Editing a minibinder against a cyanobacterial coiled coil domain-containing protein

The target is a coiled coil domain-containing protein from Cyanobacteriota.

Target sequence: MTLQNEKRQVYQDKVKAQLDKFNAQIDEMKAKANQAKADTALEYNNKLEEIYTKRDAAQAKLEELQKASEQAWGEMQVGFEKAWKELNTAFESAVAKLK

Starting binder: SEEVEELIKELDAEVEFDPDLGIVKLKVRLPEEKMEELIDEGKFDEFEEALESYLESRGVDVPFFLIQPFTGDLVVLLSAEDREKVLKAVEENR

Predicted complex (target, then binder):
Amino acid sequence: MTLQNEKRQVYQDKVKAQLDKFNAQIDEMKAKANQAKADTALEYNNKLEEIYTKRDAAQAKLEELQKASEQAWGEMQVGFEKAWKELNTAFESAVAKLK
Amino acid sequence: SEEVEELIKELDAEVEFDPDLGIVKLKVRLPEEKMEELIDEGKFDEFEEALESYLESRGVDVPFFLIQPFTGDLVVLLSAEDREKVLKAVEENR
């Protein structure tokens, strides 16, 4: 087991832990959407749908990263980081509606 | 726990205000090696909870965390209403 393989595993474990915590935050946002007024609930649910789509994309990329050969790992990491950035952007927009 | 408490006492963070979204981003600088150590030791959750508790003790409402694994920064999304309290909390740890 090389040092680079150990670093790749730590990266994957870190990302998996962050996705798990992000899912808990999505659950909290869903609960707030269920309690909101009708017009606000529509905006929350639209933001939630966008978040779920991007979360699923990031999860799929993480799974690809976990299965990638050493040769392909760098390309899969780039794809994951793009999906993660899009998820973060969607989440920031949704948090703005929670004030 | 002593390791996590020291990280909170020496909190290295930048405060970014986004008036268009009405949020404040607290960007906590945590070196990649330290983040990896916290994860490997199972202490990352403890660190996150300690940071949240610290901010709440300063009157900051912390509805969400957002973690960015690629920069070594942790990003906490906070209400713009708490901007002054966030700035004060960061200043008190310097």

All structures and binding outcomes here are computed predictions rather than measurements.

1. I39L/F65T/Q68R is a predicted loss for binding. In the starting design, our first template, Ile39 rests against target Lys14, the Phe65 backbone hydrogen-bonds to target Gln25, and Gln68 only grazes the target. The variant cannot be placed reliably, so no single edit can be blamed.

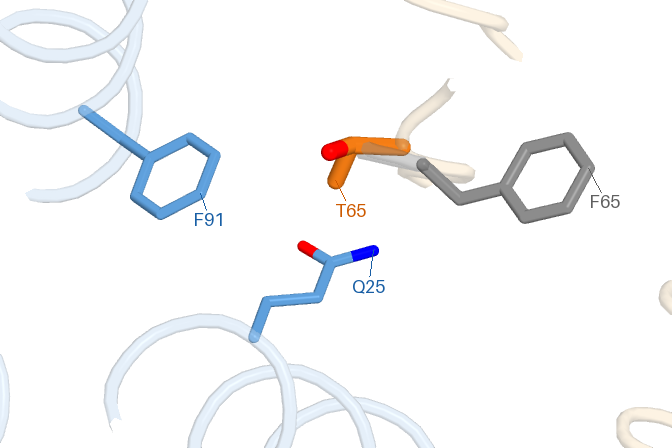
F65T near target Gln25 and Phe91, overlaid on the earlier pose, with the old side chain gray, the new one orange and target residues blue. Here and below, any dashes link polar atoms that lie close in one sampled model; the discussion ignores those that don't recur across predictions.

2. Think of F64L/I67V as a neutral edit for predicted binding. The smaller Leu64 keeps target Met29, Phe91 and Val95 but gives up Gln25 and Leu98. Val67 still meets target Gln18, without the old backbone hydrogen bond to Trp84. Keeping the central hydrophobic contacts may be enough. The template stays.

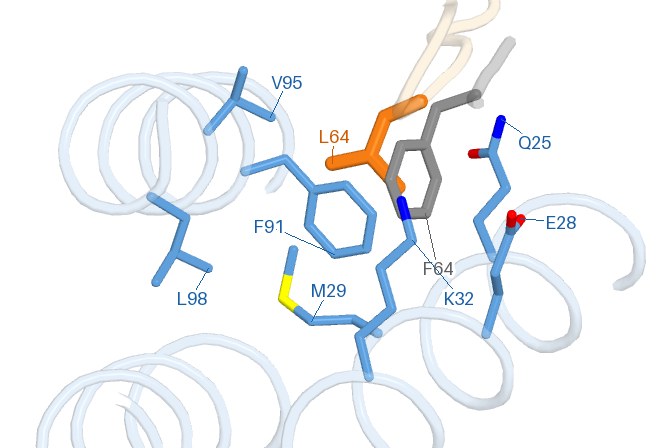
F64L with target Gln25, Met29, Phe91, Val95 and Leu98.

3. With E48Q/P69M, the binder is predicted to hold tighter than the template. Gln48 gives up a salt bridge to target Lys21, and position 69 trades target Lys14 and Trp84 for Asn88 and Glu92. The binder shifts, bringing its Phe65 against target Glu28 and Met29. Replacing a rigid proline may permit this reseating, though neither edit is tested alone. This becomes the template.

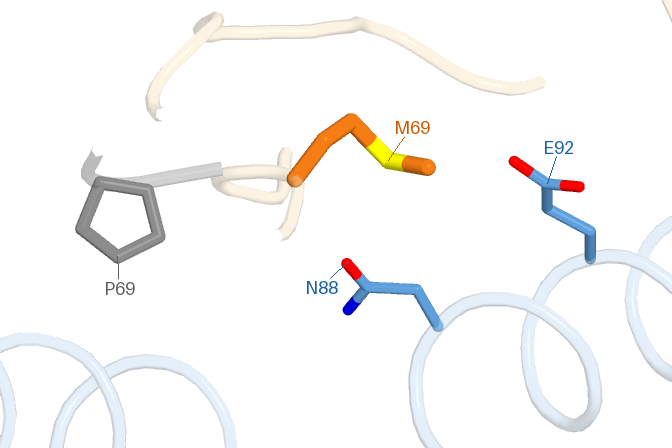
P69M with target Asn88 and Glu92, the old binder overlaid on the new pose.

4. If I23F/K25G is made, predicted binding is far poorer. The template's Ile23 lies against target Glu92, Val95 and Ala96, and its Lys25 pairs with Glu92. No convincing complex forms. Added bulk, the missing charge or a strand loosened by glycine could each contribute.

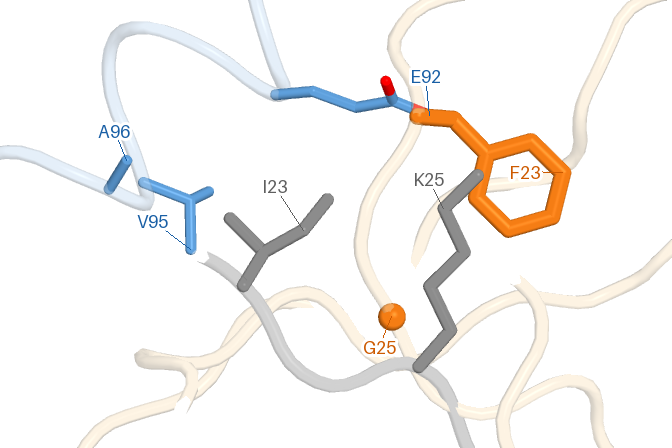
I23F/K25G overlaid on the earlier pose, with target Glu92, Val95 and Ala96.

5. Computationally, the binder carrying E41D/E52K/L77F compares unfavorably with the template. Glu41 has no steady contact, and Lys52 ought to relieve repulsion from target Glu28. Leu77, however, fits against target Phe91, Glu92 and Val95, where a ring might be too bulky. The variant's placement is uncertain, so this remains a guess.

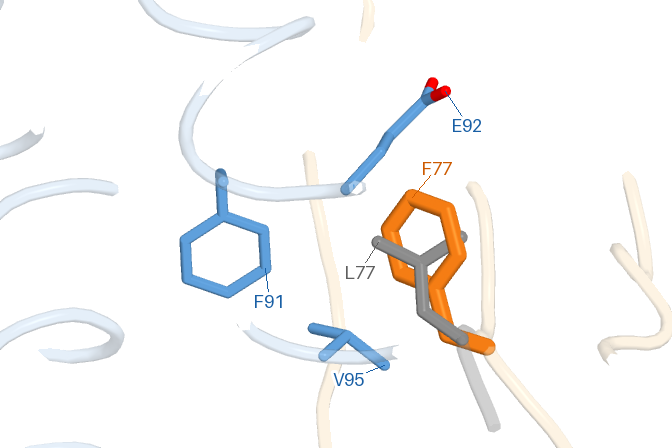
L77F with target Phe91, Glu92 and Val95.

6. K25N/E36Y/L78V is predicted to reduce affinity sharply. It removes the charges that pair binder Lys25 with target Glu92 and binder Glu36 with target Lys14, while Leu78 hardly reaches the target. No dependable pose emerges, and the lost salt bridges are plausible causes.

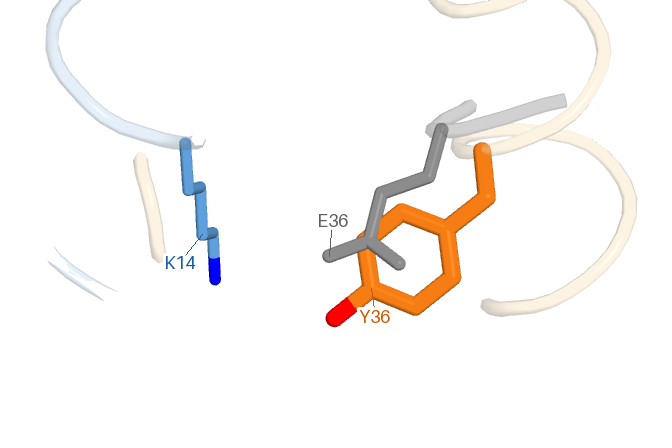
E36Y overlaid on the earlier pose, with target Lys14.

7. E36D/D73E/S79A is a predicted gain for binding. The shorter Asp36 now only brushes target Lys14, position 73 stays clear of the target, and Ala79, like the serine, skims target Val95, Ala96 and Leu98. The contacts do not explain the gain. All three edits enter the template.

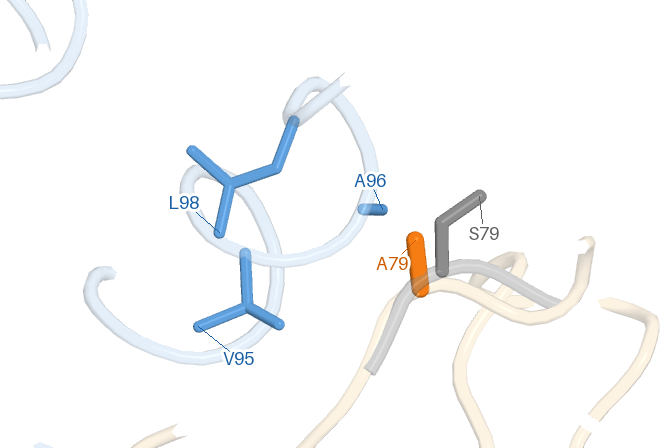
S79A with target Val95, Ala96 and Leu98.

8. Think of F65Y as a large downgrade to predicted binding. Tyr65 keeps target Met29, Phe91 and Val95 but loses Gln25, Glu28 and Leu98, and binder Pro63 leaves target Lys32. The only chemical difference is a hydroxyl, which suggests that this largely hydrophobic site lacks room or a partner for it.

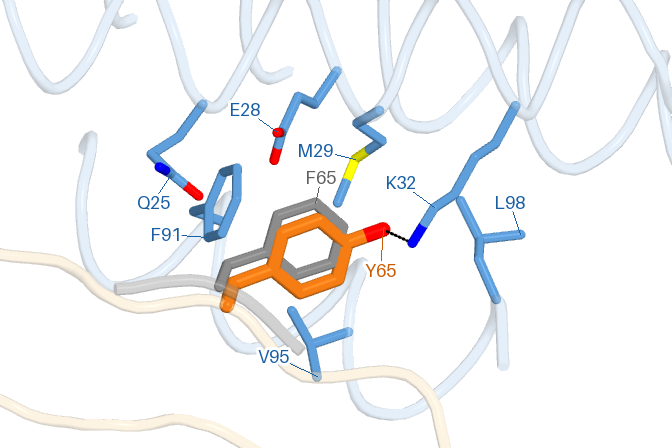
F65Y with target Gln25, Glu28, Met29, Phe91, Val95 and Leu98.

9. With P63I/E81L, the binder is predicted to hold more loosely. Ile63 gains a backbone hydrogen bond to target Lys32 and touches Val95, while binder Leu81 makes no steady contact. The pose shifts, pulling binder Phe65 off target Glu28 and Met29 and bringing binder Asp18 near the like-charged target Glu92. These costs seem to outweigh the new contacts.

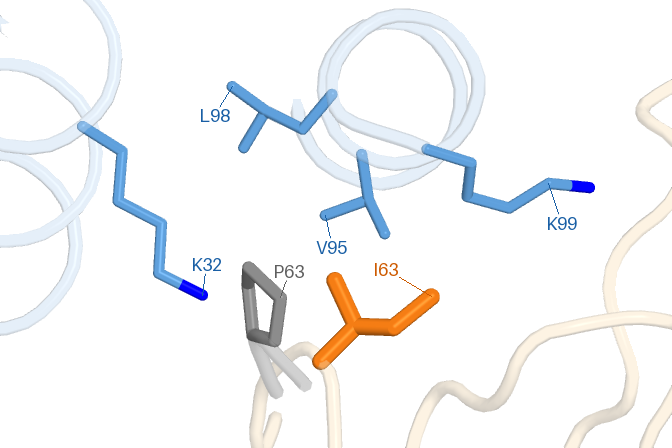
P63I with target Lys32, Val95, Leu98 and Lys99.

10. If E52Q/F65L/Q68I is made, predicted binding is much poorer. The edits neutralize a charge near target Glu28, remove the Phe65 ring from the Met29 and Phe91 patch, and replace Gln68, which hydrogen-bonds to target Gln18. No reliable complex is found. Every replacement of Phe65 so far accompanies a loss, though only tyrosine is tested alone.

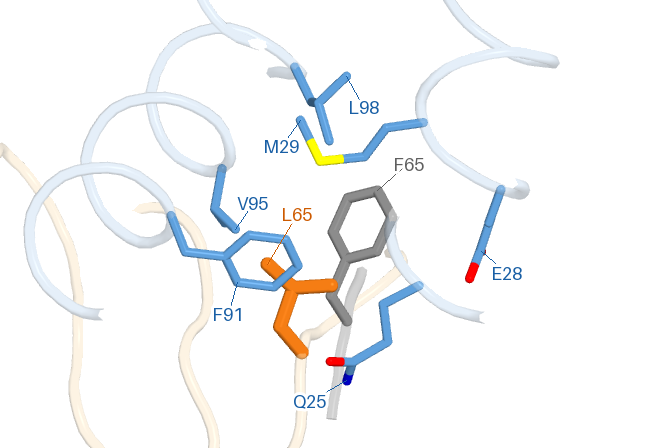
F65L with target Gln25, Glu28, Met29, Phe91, Val95 and Leu98.

11. Computationally, the binder carrying I39L/Q68D compares favorably with the template. Position 39 goes from no steady contact to lying against target Lys14, Ala17 and Gln18. Asp68 exchanges target Gln18 for hydrogen bonds to Trp84 and Asn88, whose side-chain NH groups suit a carboxylate. The pose shifts, and binder Phe64 takes over target Glu28 and Met29 from Phe65. Both edits are kept. I39L also appears in variant 1, so its effect may depend on its companions.

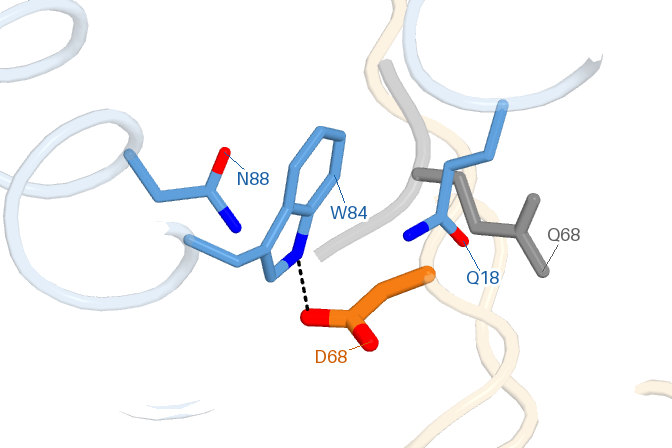
Q68D with target Gln18, Trp84 and Asn88.

12. M69N/F70K is predicted to reduce affinity severely. In the current template, Met69 lies along target Tyr11, Lys14 and Val15, while Phe70 nestles among Tyr11, Val15, Phe80, Glu81 and Trp84. The variant has no trustworthy pose. Polar side chains probably cover this aromatic-rich surface poorly.

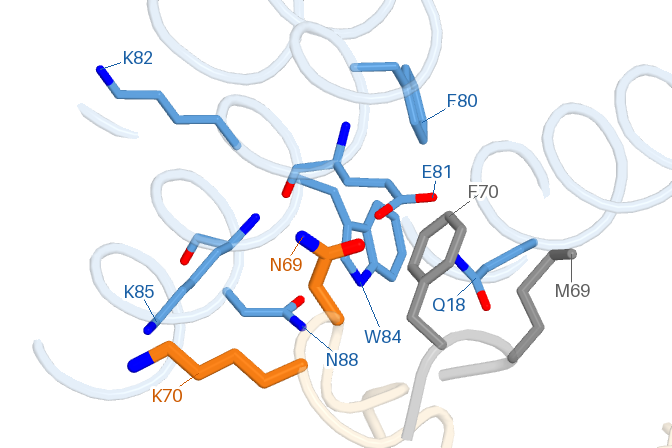
M69N/F70K overlaid on the earlier pose, with target Gln18, Phe80, Glu81 and Trp84.

13. D40G/F44Y/I67L is a predicted gain for binding. Gly40 drops a marginal contact with target Lys14, Tyr44 meets target Lys21 as the phenylalanine does, and Leu67 leaves Lys21 and merely grazes Gln18 and Trp84. The contacts offer no clear reason for the improvement. This becomes the template.

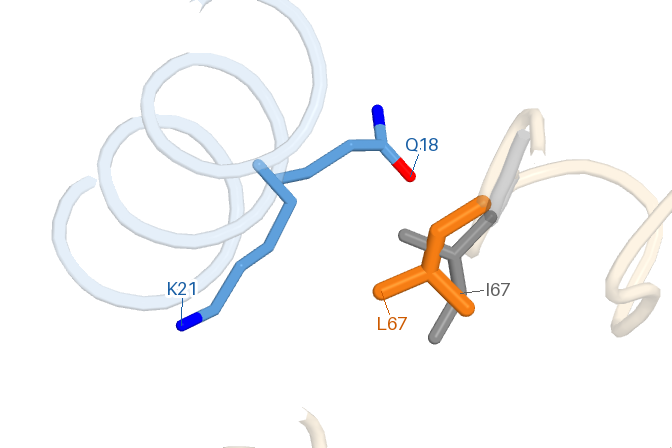
I67L with target Gln18 and Lys21.

14. Think of L21M/D45G as a downgrade to predicted binding. Binder Met21 keeps target Glu92 but loses Ala96, and Gly45 forfeits the salt bridge to target Lys21. As the pose shifts, Tyr44 also leaves Lys21, and the salt bridge that Asp36 now makes with target Lys14 breaks. Weaker anchoring to these lysines may be the cause.

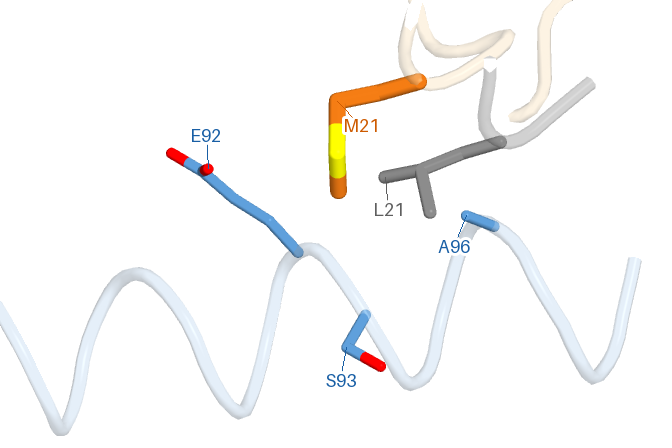
L21M with target Glu92, Ser93 and Ala96.

15. With M69I/L77N, the binder is predicted to hold far more loosely. Ile69 keeps target Lys14 and Gln18 but loses Tyr11, Val15 and the backbone hydrogen bond to Gln18. Polar Asn77 keeps only target Glu92, leaving Phe91 and Val95. Both edits shed hydrophobic contact, which likely explains the drop.

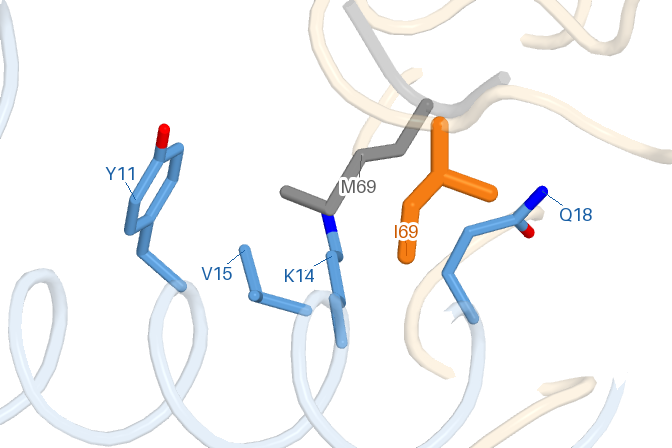
M69I with target Tyr11, Lys14, Val15 and Gln18.

16. If F64Y/A79Q is made, predicted binding is poorer. Tyr64 keeps most of the phenylalanine's partners but loses target Leu98, while Gln79 gains a hydrogen bond to the target's Val95 backbone and touches Lys99. Farther away, Asp68 loses its hydrogen bonds to target Trp84 and Asn88, which may cost more than Gln79 adds.

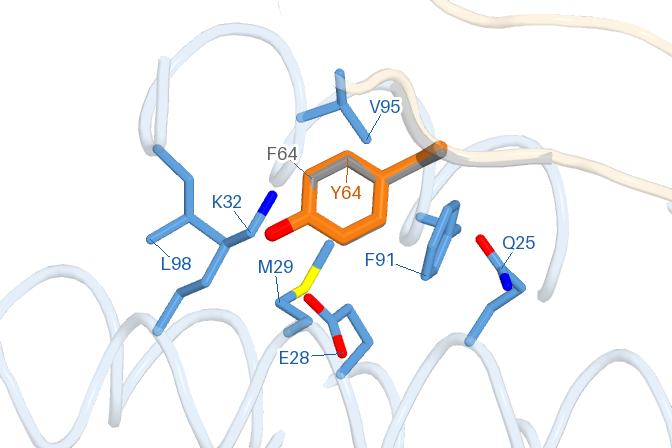
F64Y with target Glu28, Met29, Lys32, Phe91, Val95 and Leu98.

17. Computationally, the binder carrying V62D compares favorably with the template. Val62 hardly reaches target Lys32, whereas Asp62 lies against it, forms a salt bridge with it and makes a backbone hydrogen bond to target Lys99. A side chain with a polar end apparently suits this charged edge better than valine. The edit enters the template.

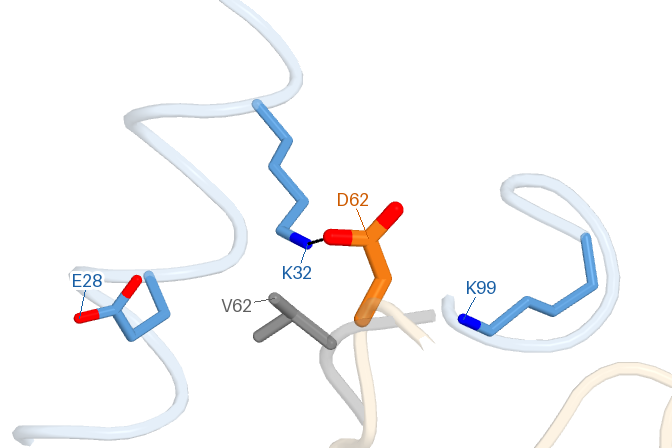
V62D with target Glu28, Lys32 and Lys99.

18. D62Y is predicted to be affinity-neutral. Tyr62 loses the salt bridge but keeps the contact with target Lys32 and the backbone bond to Lys99, and adds hydrogen bonds to target Glu28. A negative charge therefore seems dispensable when other polar contacts replace it. The template keeps Asp62.

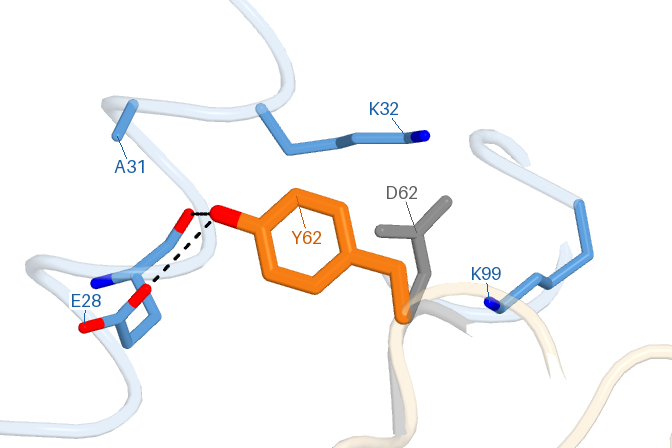
D62Y with target Glu28, Ala31, Lys32 and Lys99.

The best design overall is variant 17, which carries E36D/I39L/D40G/F44Y/E48Q/V62D/I67L/Q68D/P69M/D73E/S79A. It has a confidently modelled interface and far better predicted binding than the start.

Final binder: SEEVEELIKELDAEVEFDPDLGIVKLKVRLPEEKMDELLGEGKYDEFQEALESYLESRGVDDPFFLLDMFTGELVVLLAAEDREKVLKAVEENR

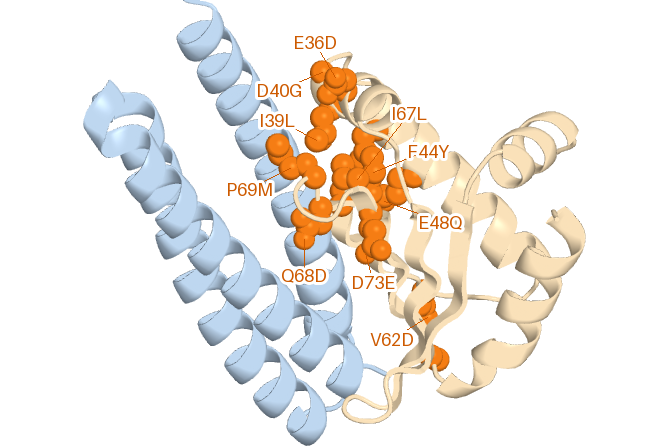
The final complex, with the target pale blue, the binder pale orange and side chains that differ from the start as orange spheres.

The predictions favor hydrophobic side chains along the target's helices, centered on the binder's third strand and the following loop. Phe64 covers target Met29, Phe91, Val95 and Leu98, although leucine is tolerated in the starting pose. Leu66 meets target Phe22 and Phe91, and Leu77 meets Phe91 and Val95. At the other end, long, flexible Met69 and aromatic Phe70 cover the surface around target Tyr11, Val15, Phe80 and Trp84. Binder Leu21, Ile23 and Leu39 add smaller flanking contacts.

Around these, the predictions favor matched polar partners: binder Lys25 for target Glu92, Asp36 for target Lys14, Asp45 for target Lys21, and Asp68 for target Trp84 and Asn88. Position 62 does about equally well with aspartate or tyrosine beside target Lys32.

The clearest edit to avoid is tyrosine in place of Phe65. On the less certain evidence of combined edits, the predictions also disfavor tyrosine at 64, polar residues at 69, 70 or 77, bulky rings at 23 or 77, and removing the charges at 25 or 45.